# A minibinder against a phage portal protein

The starting design, a 94-residue minibinder, laid a beta sheet across a largely helical stretch of a phage portal protein, possibly a single domain of it.

Target: MGYLYDEGVFSAPETALTAAEIEARKVALVQSFMDAAARSLRYDSIANAITYADEPAVPKFQSEGQAFRAWRSLVWARCYEILADVEAGERDVPSDGELIDQLPRLQLPGSGAGN

Starting binder: DVIEDFVDYVVEKVSEEDFENGEISKESMKEILYDSFSYFEDNGYTIEDVYVESDNYYYPSAIARNEDDRYAIFLSPEGSLFLYNPYTGELYVQ

This is the structural model for those sequences.
């Protein structure tokens, strides 16, 4: 009739992440990615780069600030779409690589893509 | 070529790490990134803006640049490596 089975006290690992913690880490990842892009052009952060967007004193800084500002908006819009799909059960939580790979690319004025 | 060698090194070192809850430690990420810079420096790049300290939400990163190109480089806690060239828009992900 019955068969012997292992009994054990099951407890969650102490380091197991909640859904909220996973989301926060993905948000931090995306923020770090955008900041790294801004630092590659010698801005302190993407927020710093954006402060030039409405400042005409140095047209190159203004153009780059406008590009970063638009890019940040597109990136977060895509992230919200991904989050909505995960919450609806339509896809799994992406890995770090999968998440970054599907984000819009920065379009700099006069960059390789434009010149 | 330089990208391929750099990526191969980092991927190998990440594979040797102990993962806790799917992540490697910030200390390991920092060490792997620092040890990898010679692949760029030996090929005419300068490593700049190394950012390895984080209070809460930044990951180890650096800029590799030469006269023509720049790569924003960072390593995520899951062990993914990213190189982004803002000039071309190319993204390398491993």

Binder F74, F82, Y84 and L91 covered a hydrophobic patch formed by target L29, F33 and I100. Around it, binder E23, E48 and E78 made salt bridges with target R25, R42 and K26, respectively.

All structures and effects on binding here came from prediction, not measurement, and are presumably reasonable guesses. Each trial edited the template, meaning the best design so far, and was compared with it. Edited positions always belong to the binder.

## The flanks of the sheet

Trial 1 made Y59->H in a loop, where tyrosine had rested on target A28, L29 and S32 and hydrogen-bonded to the R25 backbone. The variant was predicted to improve binding and became the template. Histidine kept the packing and hydrogen-bonded to target S32 instead. A smaller side chain may fit this helix surface better.

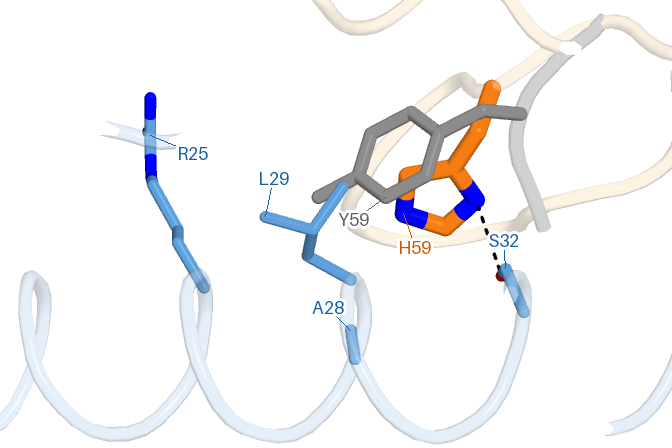
Y59->H beside target R25, A28, L29 and S32, with the old side chain gray, the new one orange and target residues blue. Only one of the repeated predictions is pictured each time, with dashes for its possible hydrogen bonds; a bond that most other predictions lack is treated as absent in the text.

Trial 2 combined E48->H + R65->E. On neighboring strands, E48 had paired with target R42, while R65 had lain against that like charge and bonded to the S40 backbone. Predicted binding was probably indistinguishable, so the template stayed. H48 made no steady contact and E65 took over the salt bridge, perhaps an even trade.

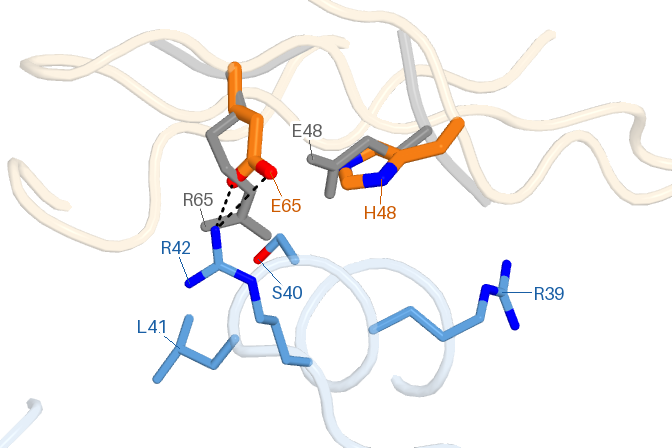
E48->H + R65->E near target R39, S40 and R42.

## The hydrophobic face

Trial 3 paired Y84->W + L91->D. Y84, on strand 4, had touched target F33, A37 and W71 and bonded to the L106 backbone; L91, on strand 5, had touched I100 and R105. The model expected diminished binding. W84 kept only target F33, and D91 formed a salt bridge with R105. That bridge apparently could not repay the lost packing, though neither edit was isolated.

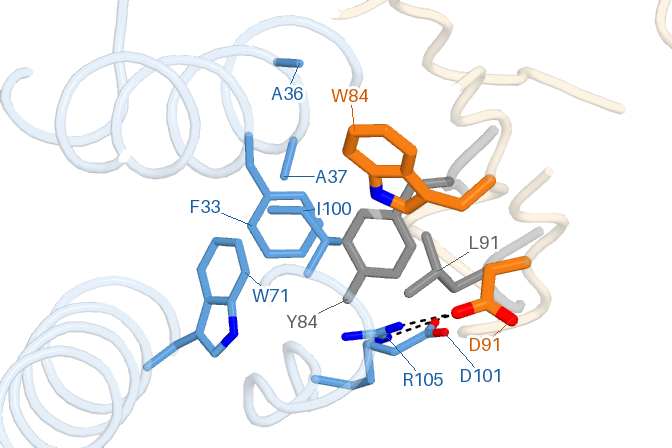
Y84->W + L91->D near target F33, A37, W71, I100 and R105.

Trial 4 tried R65->N + Y84->N, replacing the arginine beside target S40 and R42 and the tyrosine on F33, A37 and W71. The pair reduced predicted binding. N65 only grazed target R42, and N84 retained only F33. Both shorter side chains gave up contacts, so either could have been responsible.

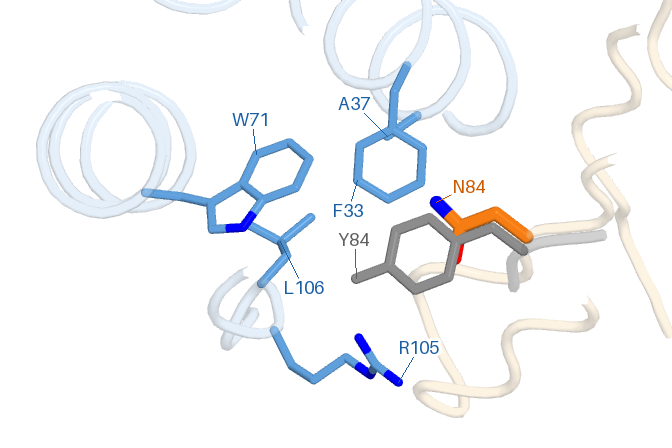
Y84->N near target F33, A37, W71 and L106.

Trial 5 made G89->Y on strand 5, where glycine had just brushed target R105. This came out as probably looser in the model. Tyrosine reached target L106 and Q107 and bonded to the L108 backbone, but binder Y84 lost target W71 and binder P86 lost A37. The added bulk may have unsettled its neighbors.

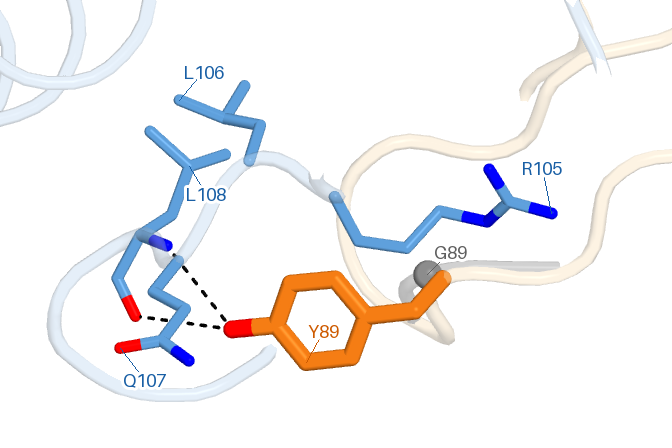
G89->Y beside target R105, L106, Q107 and L108.

Trial 6 made F82->M on strand 4, where the ring had covered target D96, G97 and I100. Binding was expected to improve, and this became the template. Methionine kept only target I100, while binder V93 gained D101. These contacts did not readily explain the gain.

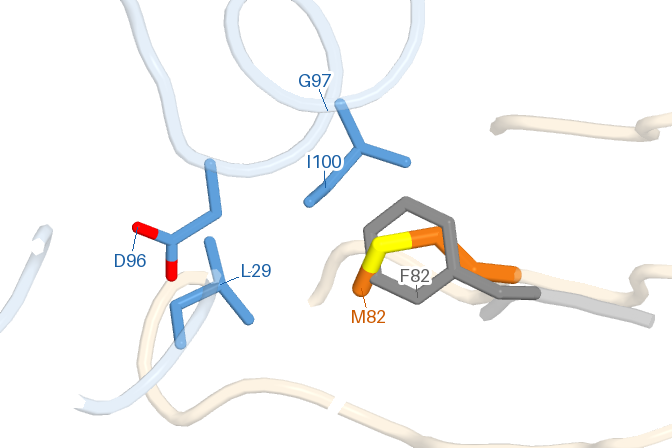
F82->M near target L29, D96, G97 and I100.

Trial 7 made V93->Y on strand 5, where valine had sat against target G97 and D101. The edit lowered predicted binding. Tyrosine kept both contacts and added a hydrogen bond to target D101, yet binder Y84 lost target W71. The larger ring possibly shifted the sheet.

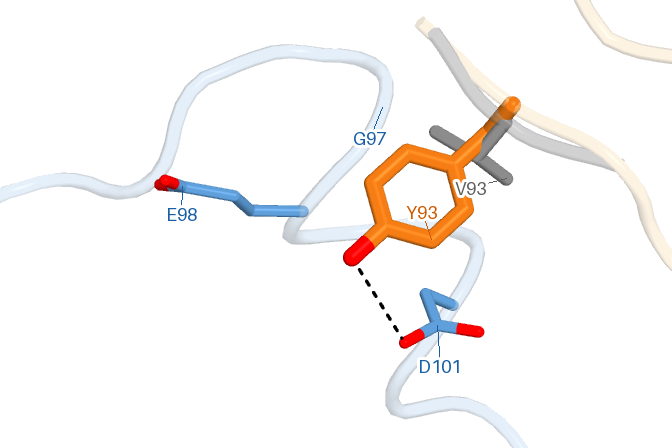
V93->Y beside target G97, E98 and D101.

Trial 8 made M82->L, replacing the methionine on target I100. The prediction was for a probably looser complex. Leucine also touched target I100, so the contacts offered no clear cause. Its branched shape may fit less well than a flexible chain or a flat ring.

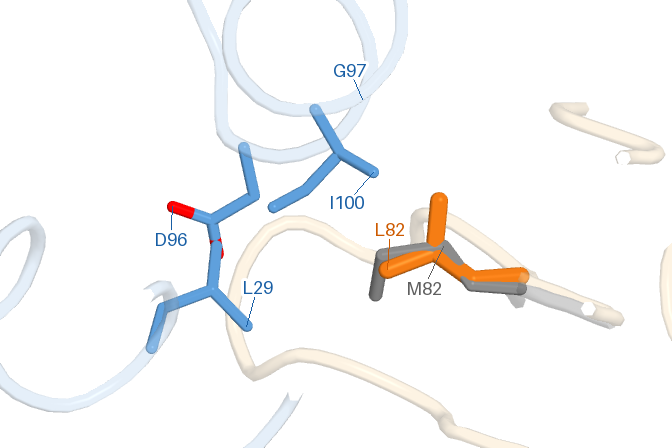
M82->L near target L29, D96, G97 and I100.

## Around target S40 and R42

Trial 9 made R65->K on strand 2, where arginine had packed against target R42 and bonded to the S40 backbone. The model expected weaker binding. Lysine lost both interactions but remained near the positive charge of target R42, probably keeping the repulsion without the compensation.

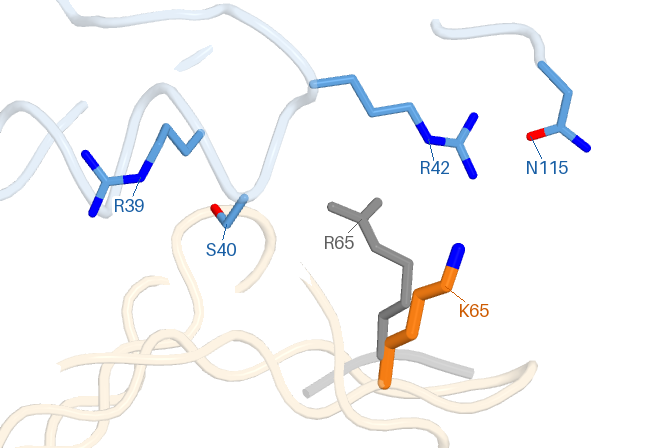
R65->K near target R39, S40 and R42.

Trial 10 combined R70->L + A72->R on strand 3. R70 had bonded to the target S40 backbone, and A72 had touched A36. The pair improved predicted binding and was carried forward. L70 scarcely reached target S40, while R72 hydrogen-bonded to S40 and the A36 backbone, despite lying near R39. A longer side chain at 72 may have helped, as might removing arginine from 70.

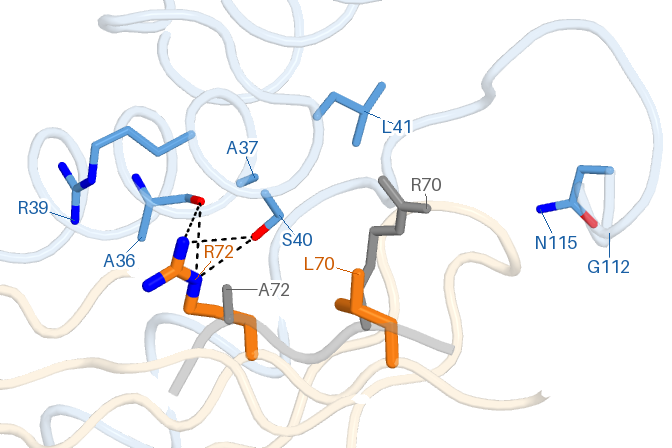
R70->L + A72->R near target A36, A37, R39 and S40.

## Along the target helix

Trial 11 made Y57->W in a loop, where tyrosine had leaned on target R25 and A28. Modelled binding was probably no different, and the template stayed. Tryptophan made the same contacts, suggesting that either aromatic ring served.

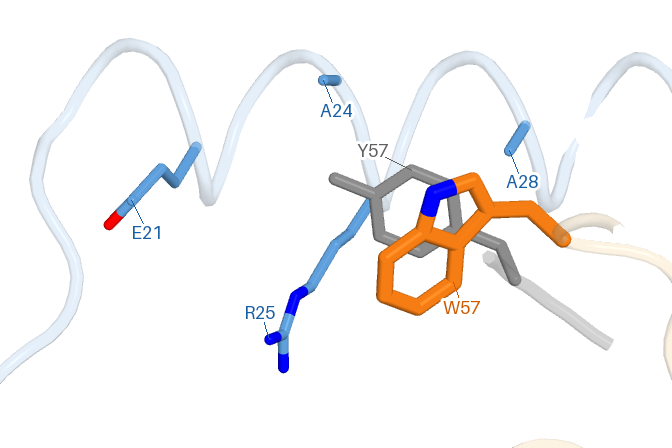
Y57->W near target A24, R25 and A28.

Trial 12 made R72->E, reversing the charge of the residue bonded to target A36 and S40. Binding was expected to be essentially unaltered, so R72 remained. Glutamate touched target A36 and A37 and bonded to the A37 backbone. Reach and hydrogen bonding seemed to matter more here than the sign of the charge.

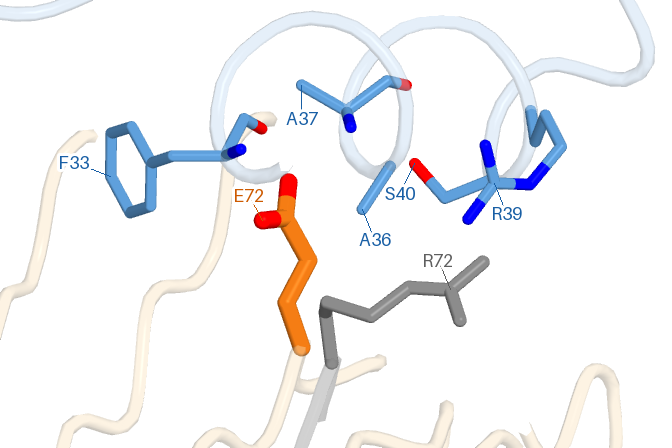
R72->E near target A36, A37, R39 and S40.

Trial 13 made H59->V, where histidine had touched target A28 and L29 and bonded to S32. This did essentially nothing to predicted binding, and H59 was kept. Valine touched target L29 and S32 without a hydrogen bond, so compact size probably counted for more than that bond.

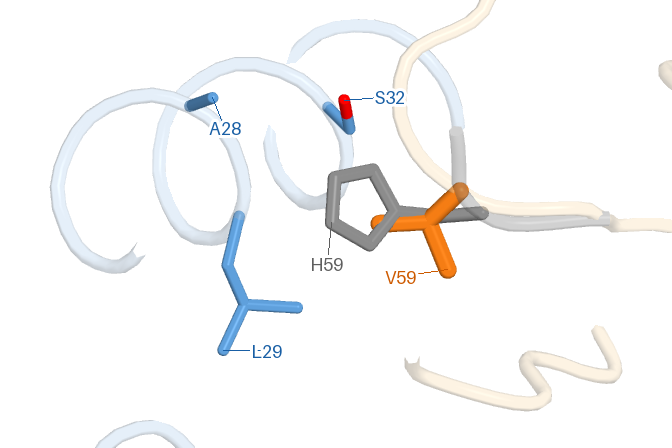
H59->V beside target A28, L29 and S32.

## The strands over target I100

Trial 14 paired S28->T + M82->F. Binder S28, in helix 2, had made no steady target contact, and M82 had touched target I100. The model rated the pair as probably tighter, and it became the template. T28 also lacked steady contact, while F82 again covered target D96, G97 and I100. Because methionine had beaten phenylalanine in trial 6, the ring could not simply take the credit; T28 or the intervening edits may have mattered.

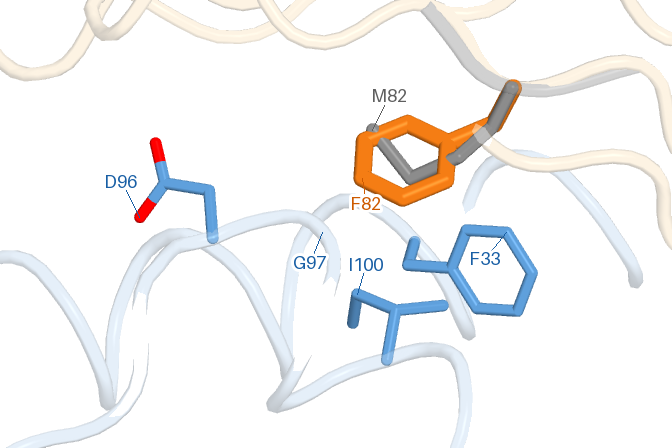
M82->F near target F33, D96, G97 and I100.

Trial 15 made L91->A, where leucine had lain against target F33, I100 and R105. The model expected greatly diminished binding. Alanine made only a glancing contact with target R105, probably leaving a gap over the hydrophobic patch. This single edit gave the clearest evidence that position 91 needed nonpolar bulk.

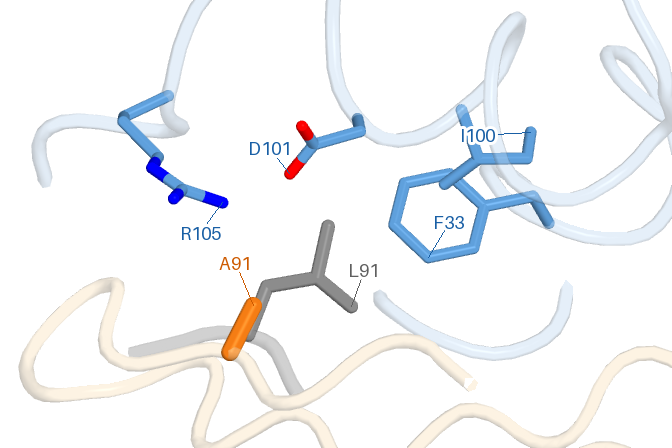
L91->A near target F33, I100 and R105.

## The outer loops

Trial 16 combined Y57->G + H59->Y. Y57 had covered target A24, R25 and A28, while H59 had touched A28 and L29 and bonded to S32. Together they reduced predicted binding. G57 lost its packing and made only a backbone hydrogen bond to target S32, and Y59 packed without histidine's bond. Losing one ring and enlarging the other could both have hurt.

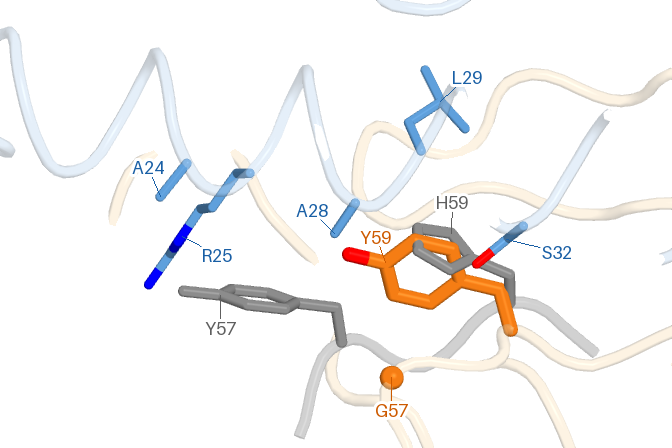
Y57->G + H59->Y near target A24, R25, A28, L29 and S32.

Trial 17 paired Y57->L + Y84->D, replacing the tyrosine on target A24, R25 and A28 and the one on F33 and A37. The modelled complex was probably far looser. L57 had no steady contact, and D84 kept only target F33. Placing a charge against a nonpolar surface is generally costly, but the loss could not be divided between the edits.

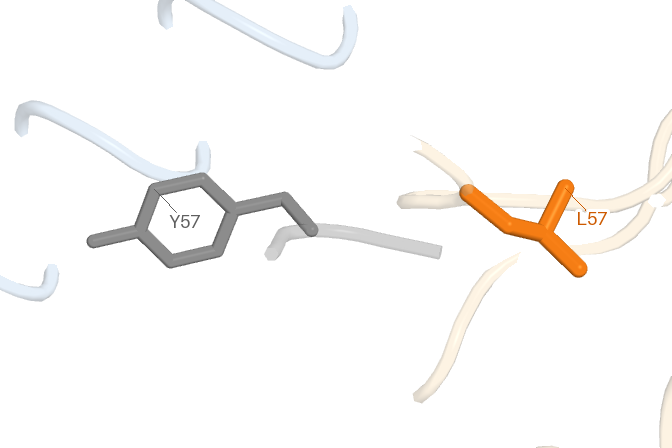
Y57->L, with the old binder laid onto the new pose and no target residue close enough to draw.

Trial 18 made E23->K in a loop, where glutamate had formed a salt bridge with target R25. Binding was expected to weaken. Lysine still lay against target R25, likely turning attraction into repulsion, and binder N21 lost its contact with target L17.

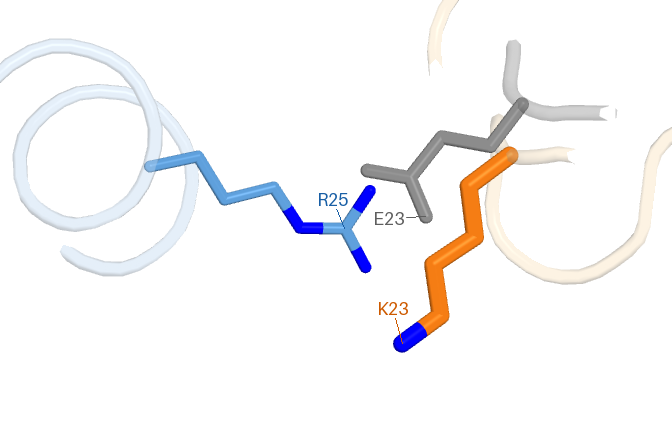
E23->K beside target R25.

Trial 19 made Y87->Q in a loop, where tyrosine had rested on target L41 and L108. The variant reduced predicted binding. Glutamine only skimmed those leucines and target S111, probably because a slim polar chain covers them poorly.

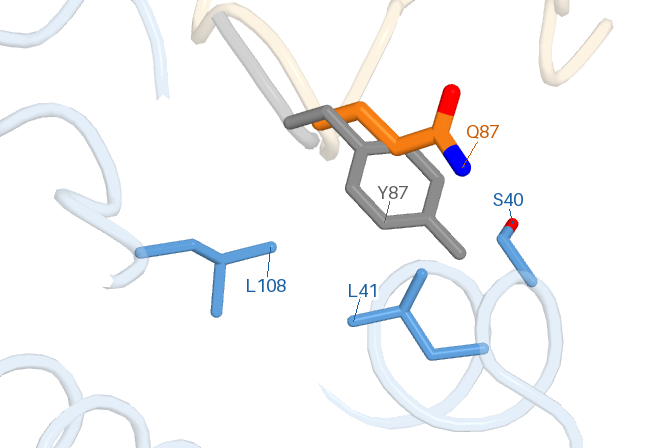
Y87->Q near target S40, L41 and L108.

## What the target wants from a binder

The best design came from trial 14 and was predicted to bind far better than the start, with a confidently modelled interface. It carried S28->T + Y59->H + R70->L + A72->R, with position 82 back at phenylalanine.

Final binder: DVIEDFVDYVVEKVSEEDFENGEISKETMKEILYDSFSYFEDNGYTIEDVYVESDNYYHPSAIARNEDDLYRIFLSPEGSLFLYNPYTGELYVQ

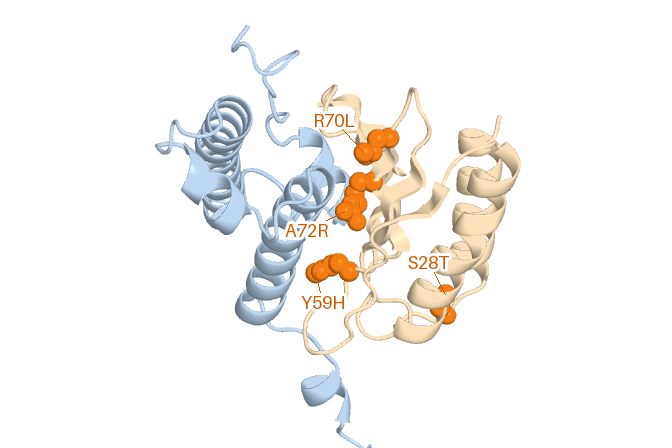
The final complex, with the target pale blue, the binder pale orange and side chains that differ from the start as orange spheres.

The predictions favor a hydrophobic sheet face over target L29, F33 and I100. On the binder, that means leucine at 91, phenylalanine or methionine at 82, and probably tyrosine at 84, though that position was only changed in pairs. Binder F74 also covered the patch but was never varied.

Around this center, they favor binder tyrosine at 87 against target L41 and L108, an aromatic ring at 57, and compact histidine or valine at 59. Binder 23 is best kept acidic opposite target R25, while 72, alongside L70, accepts a long hydrogen-bonding side chain of either charge.

They disfavor shrinking binder L91, leucine at 82, glutamine at 87, lysine at 23 or 65, and bulky rings at 89 or 93, even when those rings add hydrogen bonds.